The target was a GGDEF domain-containing protein from Sphaerotilaceae.

Target sequence: MDDLKREAARAQRHRHDGVLMLLELDPWARLQQQFGDECIQALDERLDQLVRQQLRGGDWLLPLPRGVWAAYLPCTDPLGALDAADRVRARVATLDYRWAGQAMPLSASLGLAHWQDWRREPQQGADQLLQQARQALAMARGAGCNCVRAYAAMPSGRNRYSGTRPA

Starting minibinder: MKQTIINIIDGMIDAVEKDGEDPKEDKKDIKKLREYKAKIEKAKASDNKELKKISKKLLDYAKKMNPDIDIQLSKLEFVISQL

In silico complex, binder last:
């Protein structure tokens, strides 16, 4: 977590054309419970390769607890990042992954957030970018999993300051 | 953003054409999507308020459609947030 915030803060100094992508493996808890940590470690390595194959440039990939990965895509068009995220989702959904001779159906939910126009979100920092990506991931899970969502700021969200809110 | 919205609508039309489950509903959806496309084409590219207004109505309609257009919906939500 702190490493991700540090890398996002570094990218913020150059502003402006990056996307944070969070990926969650939908069956992660079931797979860990059923097949144990060795299975999950092998799957984590396979997913790392899949994400890196879809991404280039600042290939920041950081595993997070409980089947979540973060990737930061510097200098990437947000609509192109949505296409890349959907390619990752589709690759996971079609991956013929086997453990102990058993095929394992997989799917992933992905949430994306990008650096906003500074005029619209002048106070957006690395913590807020991560929070927005987490909200988008929650939207993907709430929509039924196996899908991609991107954070969509409401106009009133521009008045929100990350330390203090009057109401 | 205007051309981006047009491309998104074309993607929705392509998805509906590939669906084939209900030809009558598909024709209705394609007709409606083309109406929205025409409205976007008439709007000035610099008129973000008008583009946003049309795009929100398109989103409300497209969420009710049956064909698999989840990625096009996600792209449209993103574009609306930028307008």
């Amino acid at each position: 977590m702190d490493d991700l915030k540090r890398e996002a803060a570094r990218a913020q100094r150059h502003r402006h054309d990056g996307v944070l992508m969070l990926l969650e493996l939908d069956p992660w808890a079931r797979l860990q419970q059923q097949f144990g940590d060795e299975c999950i470690q092998a799957l984590d390595e396979r997913l790392d390769q899949l994400v890196r194959q879809q991404l280039r440039g600042g290939d920041w990939l950081l595993p997070l607890p409980r089947g979540v990965w973060a990737a930061y895509l510097p200098c990437t068009d947000p609509l192109g990042a949505l296409d890349a995220a959907d390619r990752v989702r589709a690759r996971v959904a079609t991956l013929d992954y086997r453990w102990a001779g058993q095929a394992m159906p997989l799917s992933a939910s992905l949430g994306l957030a990008h650096w906003q126009d500074w005029r619209r979100e002048p106070q957006q920092g690395a913590d807020q970018l991560l929070q927005q990506a987490r909200q988008a991931l929650a939207m993907a899970r709430g929509a039924g999993c196996n899908c991609v969502r991107a954070y969509a700021a409401m106009p009133s969200g521009r008045n929100r300051y990350s330390g203090t809110r009057p109401a | 953003m205007k051309q981006t919205i047009i491309n998104i609508i074309d993607g929705m039309i392509d998805a509906v054409e590939k669906d084939g489950e209900d030809p009558k509903e598909d024709k209705k959806d394609i007709k409606k999507l083309r109406e929205y496309k025409a409205k976007i084409e008439k709007a000035k590219a610099s008129d973000n308020k008008e583009l946003k207004k049309i795009s929100k109505k398109l989103l409300d309609y497209a969420k009710k459609m049956n064909p698999d257009i989840d990625i096009q919906l996600s792209k449209l939500e993103f574009v609306i947030s930028q307008l």

All structures and changes in binding described here were computed, and none was measured.

The first trial made S74E/K75N in helix 4 of the starting design. Binder S74 had hydrogen-bonded to the backbone of target V148, while K75 lay against target L79 and L82 and formed a salt bridge with D83. Predicted binding was greatly reduced, so the starting design remained the template, the best design so far and the basis for further mutations. The variant had no reliable pose, and the loss could not be divided between the two mutations.

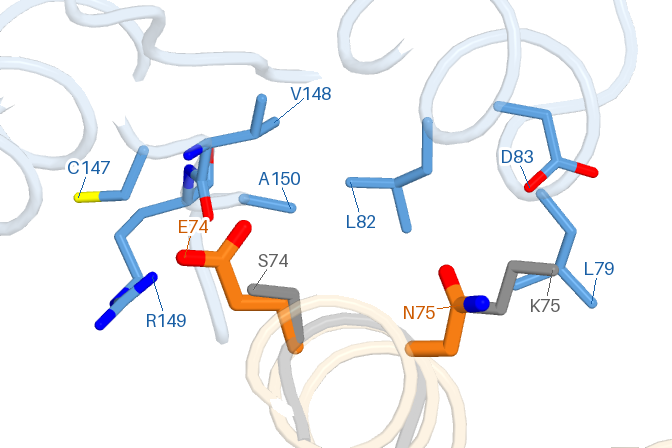
S74E/K75N laid onto the earlier pose, with old side chains gray, new ones orange and target residues, including L79, D83 and V148, blue. The close-ups each come from a single predicted structure, whose polar contacts are dashed; the text counts only contacts that most of the models share.

The second trial made K75E alone, replacing the lysine that paired with target D83. The calculation strongly disfavored it and gave no dependable placement. A likely reason was that the charge reversal turned attraction to the aspartate into repulsion.

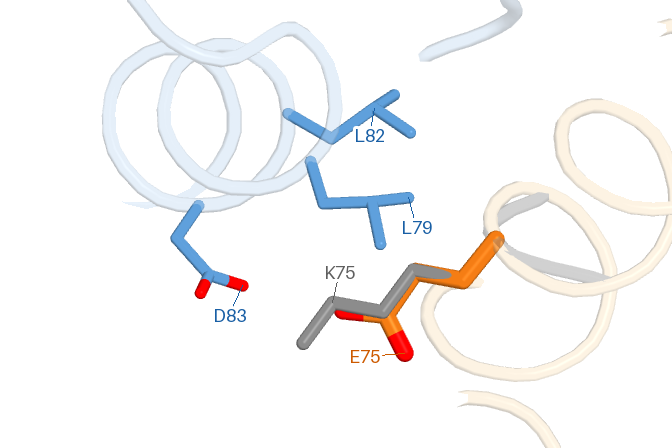
K75E laid onto the earlier pose, beside target L79, L82 and D83.

In the third trial, S81Y replaced a serine near the end of binder helix 4 that rested against target A152. The mutation was expected to hurt. The binding geometry became uncertain, perhaps because the ring needed more room than the site offered.

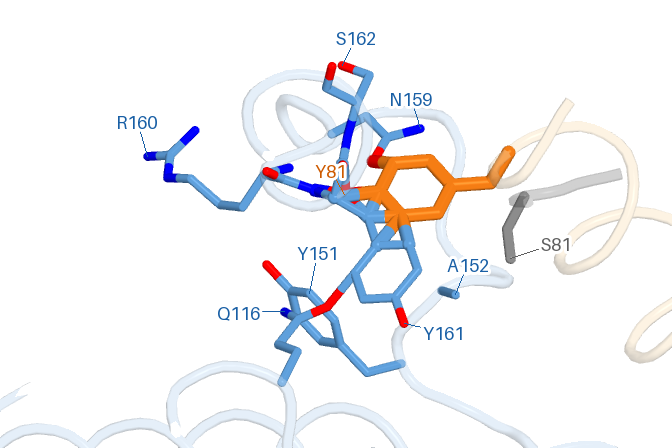
S81Y with nearby target residues, including Y151, A152 and R160.

The fourth trial, S74F/S81W, put aromatic rings in place of the serines that met target V148 and A152. This variant was expected to be a weaker binder. Its contacts could not be assigned, and crowding at either position or the loss of the S74 hydroxyl might have been responsible.

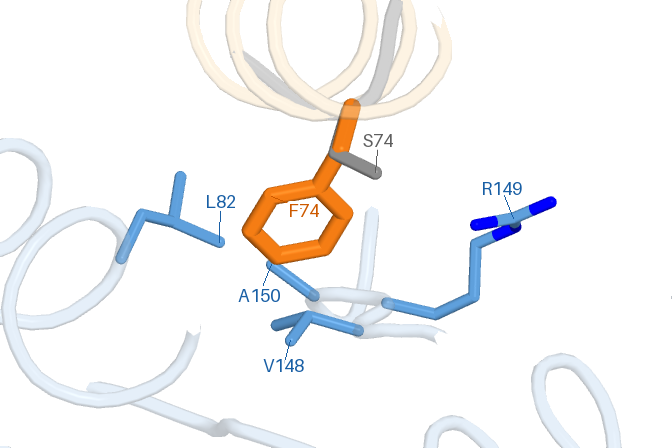
S74F laid onto the earlier pose, near target L82, V148, R149 and A150.

The fifth trial, S74Y, changed only the serine bonded to the backbone of target V148. Predicted binding was reduced, and no clear pose emerged. Tyrosine also has a hydroxyl, but carries it much farther from the helix, probably too far out to reproduce the close approach of serine.

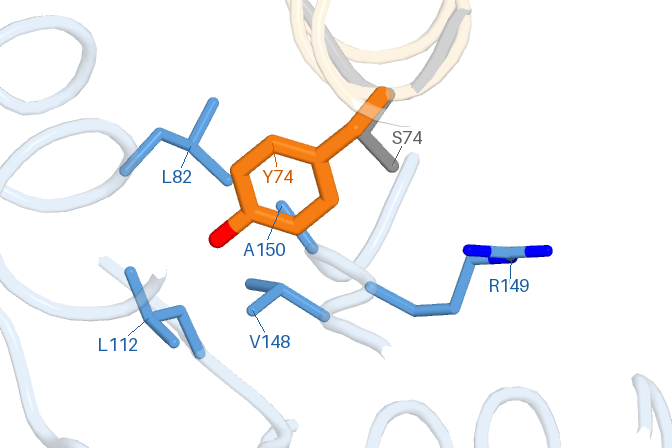
S74Y laid onto the earlier pose, near target L82, V148 and R149.

In the sixth trial, F78S removed the binder ring that had lain against target P78 and L79. This was predicted to weaken binding severely. The variant could not be placed with confidence, but serine was presumably too small and polar to cover that hydrophobic patch.

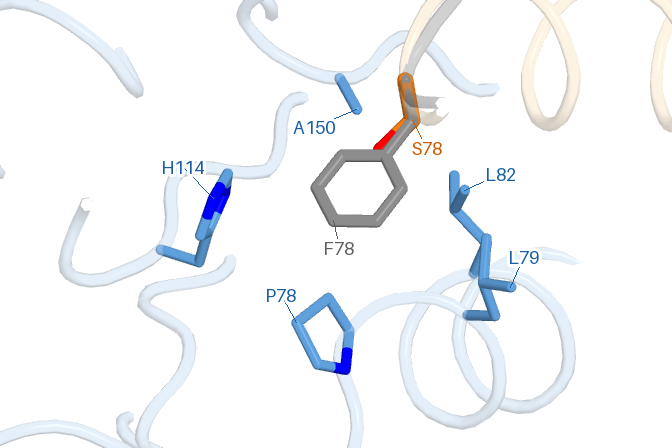
F78S laid onto the earlier pose, with target P78, L79 and H114 among the residues drawn.

The seventh trial made N66K in a binder loop, where the asparagine had no persistent contact with the target. Predicted binding was improved, and the variant became the template. The lysine found no steady partner either, but the pose shifted and binder S74 gained a hydrogen bond to target R149. The benefit appeared to be indirect, and the contacts did not reveal its cause.

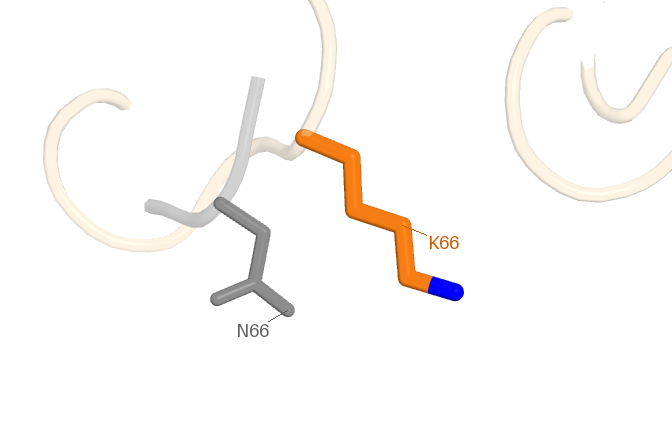
N66K, with no target residue close enough to be drawn.

The eighth trial, K75W, exchanged the lysine spanning target L79, L82 and D83 for tryptophan. The result was expected to be a much weaker binder than the template, and its pose was unresolved. Lysine offers both a slender hydrocarbon stem for the leucines and a positive tip for the aspartate, a combination that a bulky, neutral indole probably could not replace.

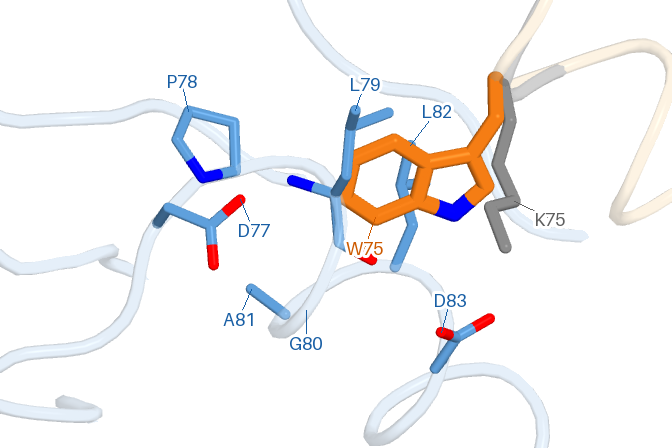
K75W laid onto the earlier pose, beside the target segment from D77 to D83.

The ninth trial made S74W/K75L. Binder S74 had been bonded to target V148 and R149, and K75 had touched target L79, L82 and D83. The pair was heavily disfavored by the calculation, with no trustworthy pose. Leucine could not form the salt bridge and tryptophan was unlikely to fit where serine had, although their shares of the loss were unknown.

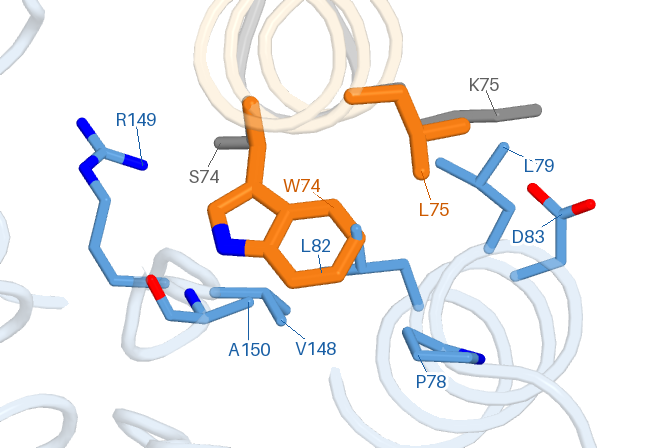
S74W/K75L laid onto the earlier pose, near target L79, D83, V148 and R149.

The tenth trial was K56L/I71A. Binder K56, in helix 3, had no lasting target contact, whereas I71, in helix 4, sat against target L82 and D86. Together the mutations were expected to hurt badly, and they left the placement in doubt. Lost isoleucine packing was a plausible cause, but neither mutation was tested alone.

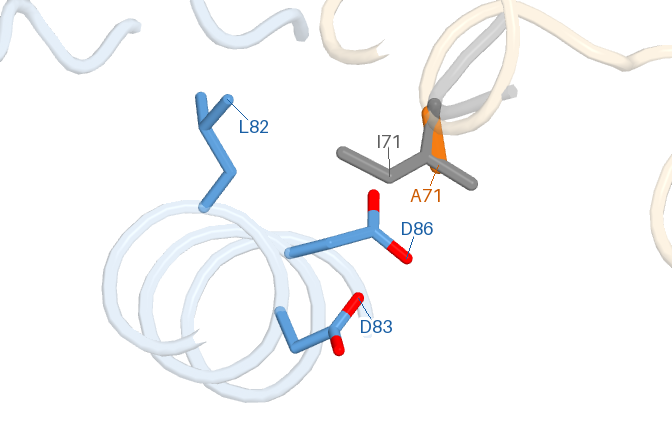
I71A beside target L82, D83 and D86.

In the eleventh trial, F78Y added a hydroxyl to the binder ring, which in this template touched target P78, L79 and H114. Predicted binding was essentially unchanged, and the template was kept. In a shifted pose, the tyrosine still lay against target P78 and L79 but no longer against H114. The contrast with F78S suggested that retaining the ring mattered more than adding a polar tip.

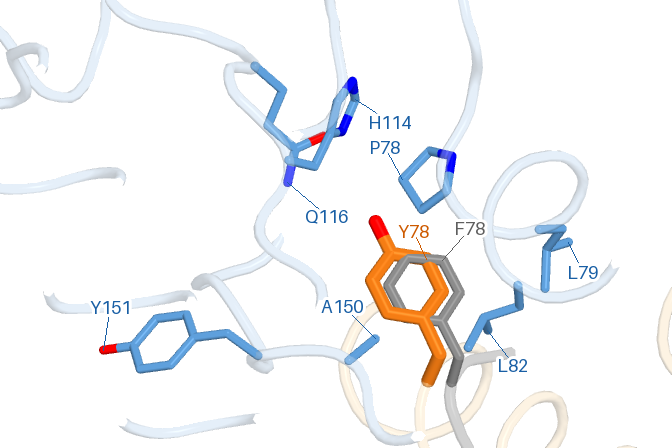
F78Y among target residues including P78, L79 and H114.

The twelfth trial, D70A, removed a carboxylate in binder helix 4 that had formed a salt bridge with target R149. It was predicted to weaken binding. Alanine still touched the arginine, but the binder adopted a different pose. Simple packing apparently did not substitute for a charge pair that may have helped to orient the helix.

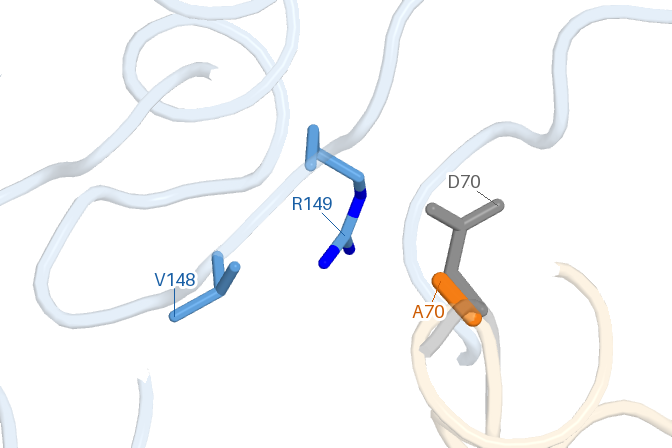
D70A near target V148 and R149, with the old binder laid onto the new pose.

The thirteenth trial made K63M in binder helix 3, at a lysine without a regular partner on the target. The calculation strongly favored it, and it joined N66K in the template. The pose shifted, with methionine resting against target R158. Binder D68 gained a salt bridge to target R160, while binder D70 paired with R158 and lay against R160. Removing a positive charge near these arginines may have eased repulsion, and methionine could also lie along an arginine's hydrocarbon stem.

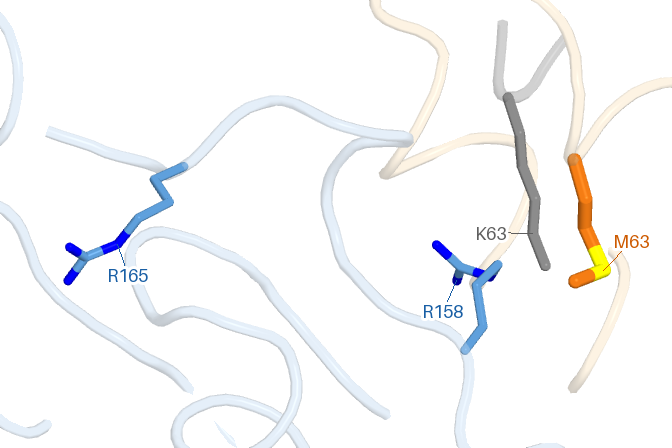
K63M with target R158 and R165.

The fourteenth trial made K56E/F78Y. Binder K56 still lacked a steady contact, and F78 touched target P78, L79 and H114. The variant was expected to be a stronger binder, and both mutations were carried forward. Binder Y78 lay on target P78 and hydrogen-bonded to H114, while E56 only grazed target R158.

Nearby contacts were rearranged. Binder L59 packed against target R158, binder D60 formed a salt bridge with it, and binder M63 reached target R160, while the contacts gained by binder D68 and D70 in the preceding trial were lost. Since F78Y alone had been neutral, a more negative helix 3 facing the arginines was a reasonable explanation. That comparison involved an older template, however, so the new tyrosine hydrogen bond might also have contributed.

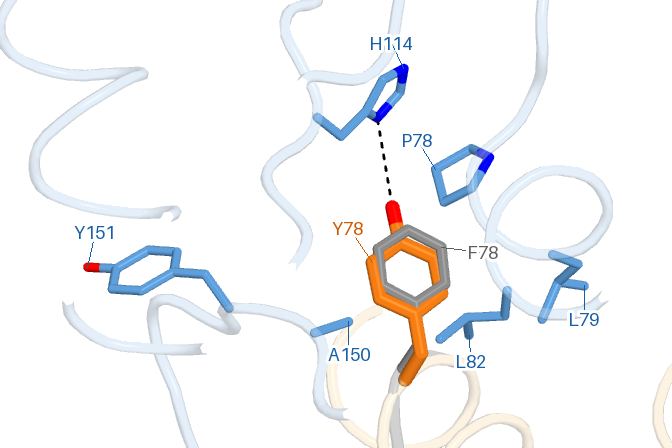
The F78Y mutation of K56E/F78Y, near target P78, L79 and H114.

The fifteenth trial made L73I/S74I. Binder L73 had rested on target R160, and S74 had hydrogen-bonded to target R149, R160 and the V148 backbone. Predicted binding was sharply reduced. Binder I73 kept the R160 contact, but I74 traded the hydrogen bonds for packing against target L82, R149 and A150. As the pose shifted, target L79 lost binder T4 and gained Y78, and binder D70 lost its backbone hydrogen bond with target R160 and its contact with S162. The new packing probably failed to repay the lost polar interactions, though an effect of L73I could not be excluded.

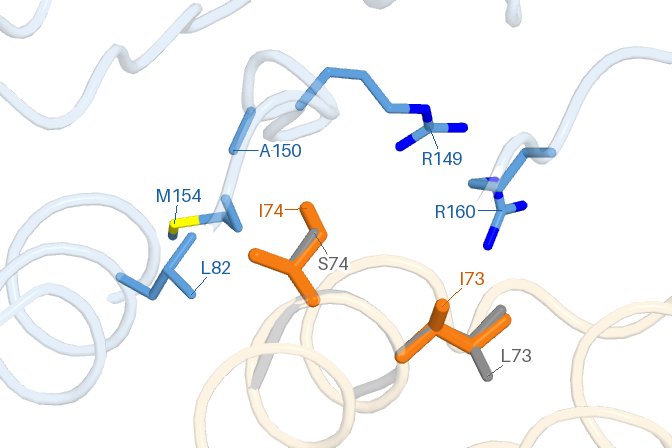
L73I/S74I near target L82, R149, A150 and R160, with the old binder laid onto the new pose.

In the sixteenth trial, S81L replaced a serine that only brushed target A152 and M154. The mutation was predicted to weaken binding greatly. Leucine scarcely reached target A153, and the pose moved. Binder D70 again lost its backbone bond with target R160 and its contact with S162, and binder I71 left target L82. Binder D70, S74 and Y78 gained packing against target R149, L82 and L79, respectively. As with tyrosine and tryptophan here, extra bulk may have disturbed the seating of the whole helix.

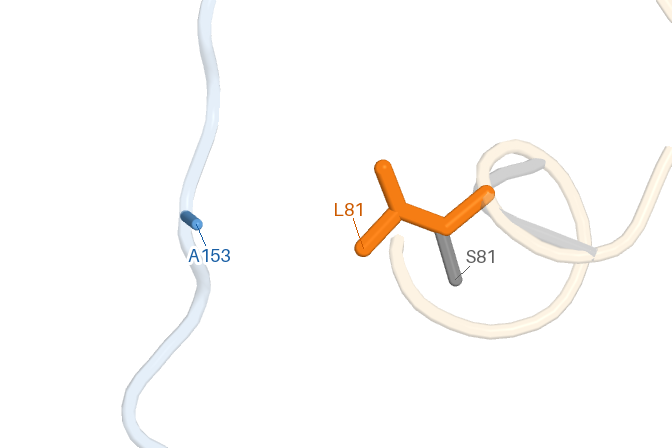
S81L beside target A153, with the old binder laid onto the new pose.

The best design overall came from the fourteenth trial and carried K56E/K63M/N66K/F78Y. Its interface was modelled with confidence, and it was expected to be a much stronger binder than the starting design.

Final sequence: MKQTIINIIDGMIDAVEKDGEDPKEDKKDIKKLREYKAKIEKAKASDNKELKKISEKLLDYAMKMKPDIDIQLSKLEYVISQL

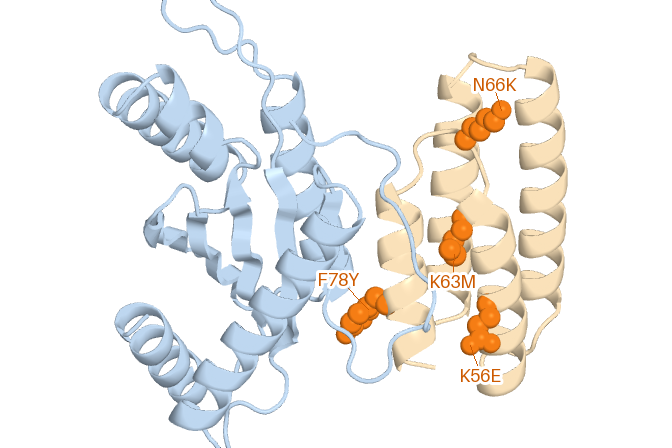
The final complex, with the target pale blue, the binder pale orange and the side chains that differ from the start as orange spheres.

The predictions favored a binder whose helix 4 matched both the hydrophobic and the polar parts of the site. Binder position 75 called for lysine, lying across target L79 and L82 to reach D83. Position 78 called for an aromatic ring against target P78, with tyrosine also able to bond to H114. Serine suited position 74, close to the target V148 backbone and the arginines R149 and R160, and aspartate at position 70 paired with those same arginines. Binder I71, V79 and T4 completed the packing around target L82 and L79, although their individual contributions were not isolated.

Opposite target R158 and R160, the favored surface mixed acidic and nonpolar side chains: binder L59, D60 and M63 in helix 3, and L73 and E77 in helix 4. Among these, methionine in place of lysine at position 63 had the clearest support. Lysine at binder position 66 was also favored, without steady contact. The changes to avoid in the binder were enlarging S74 or S81, removing the charge of D70 or K75, and stripping the ring from position 78.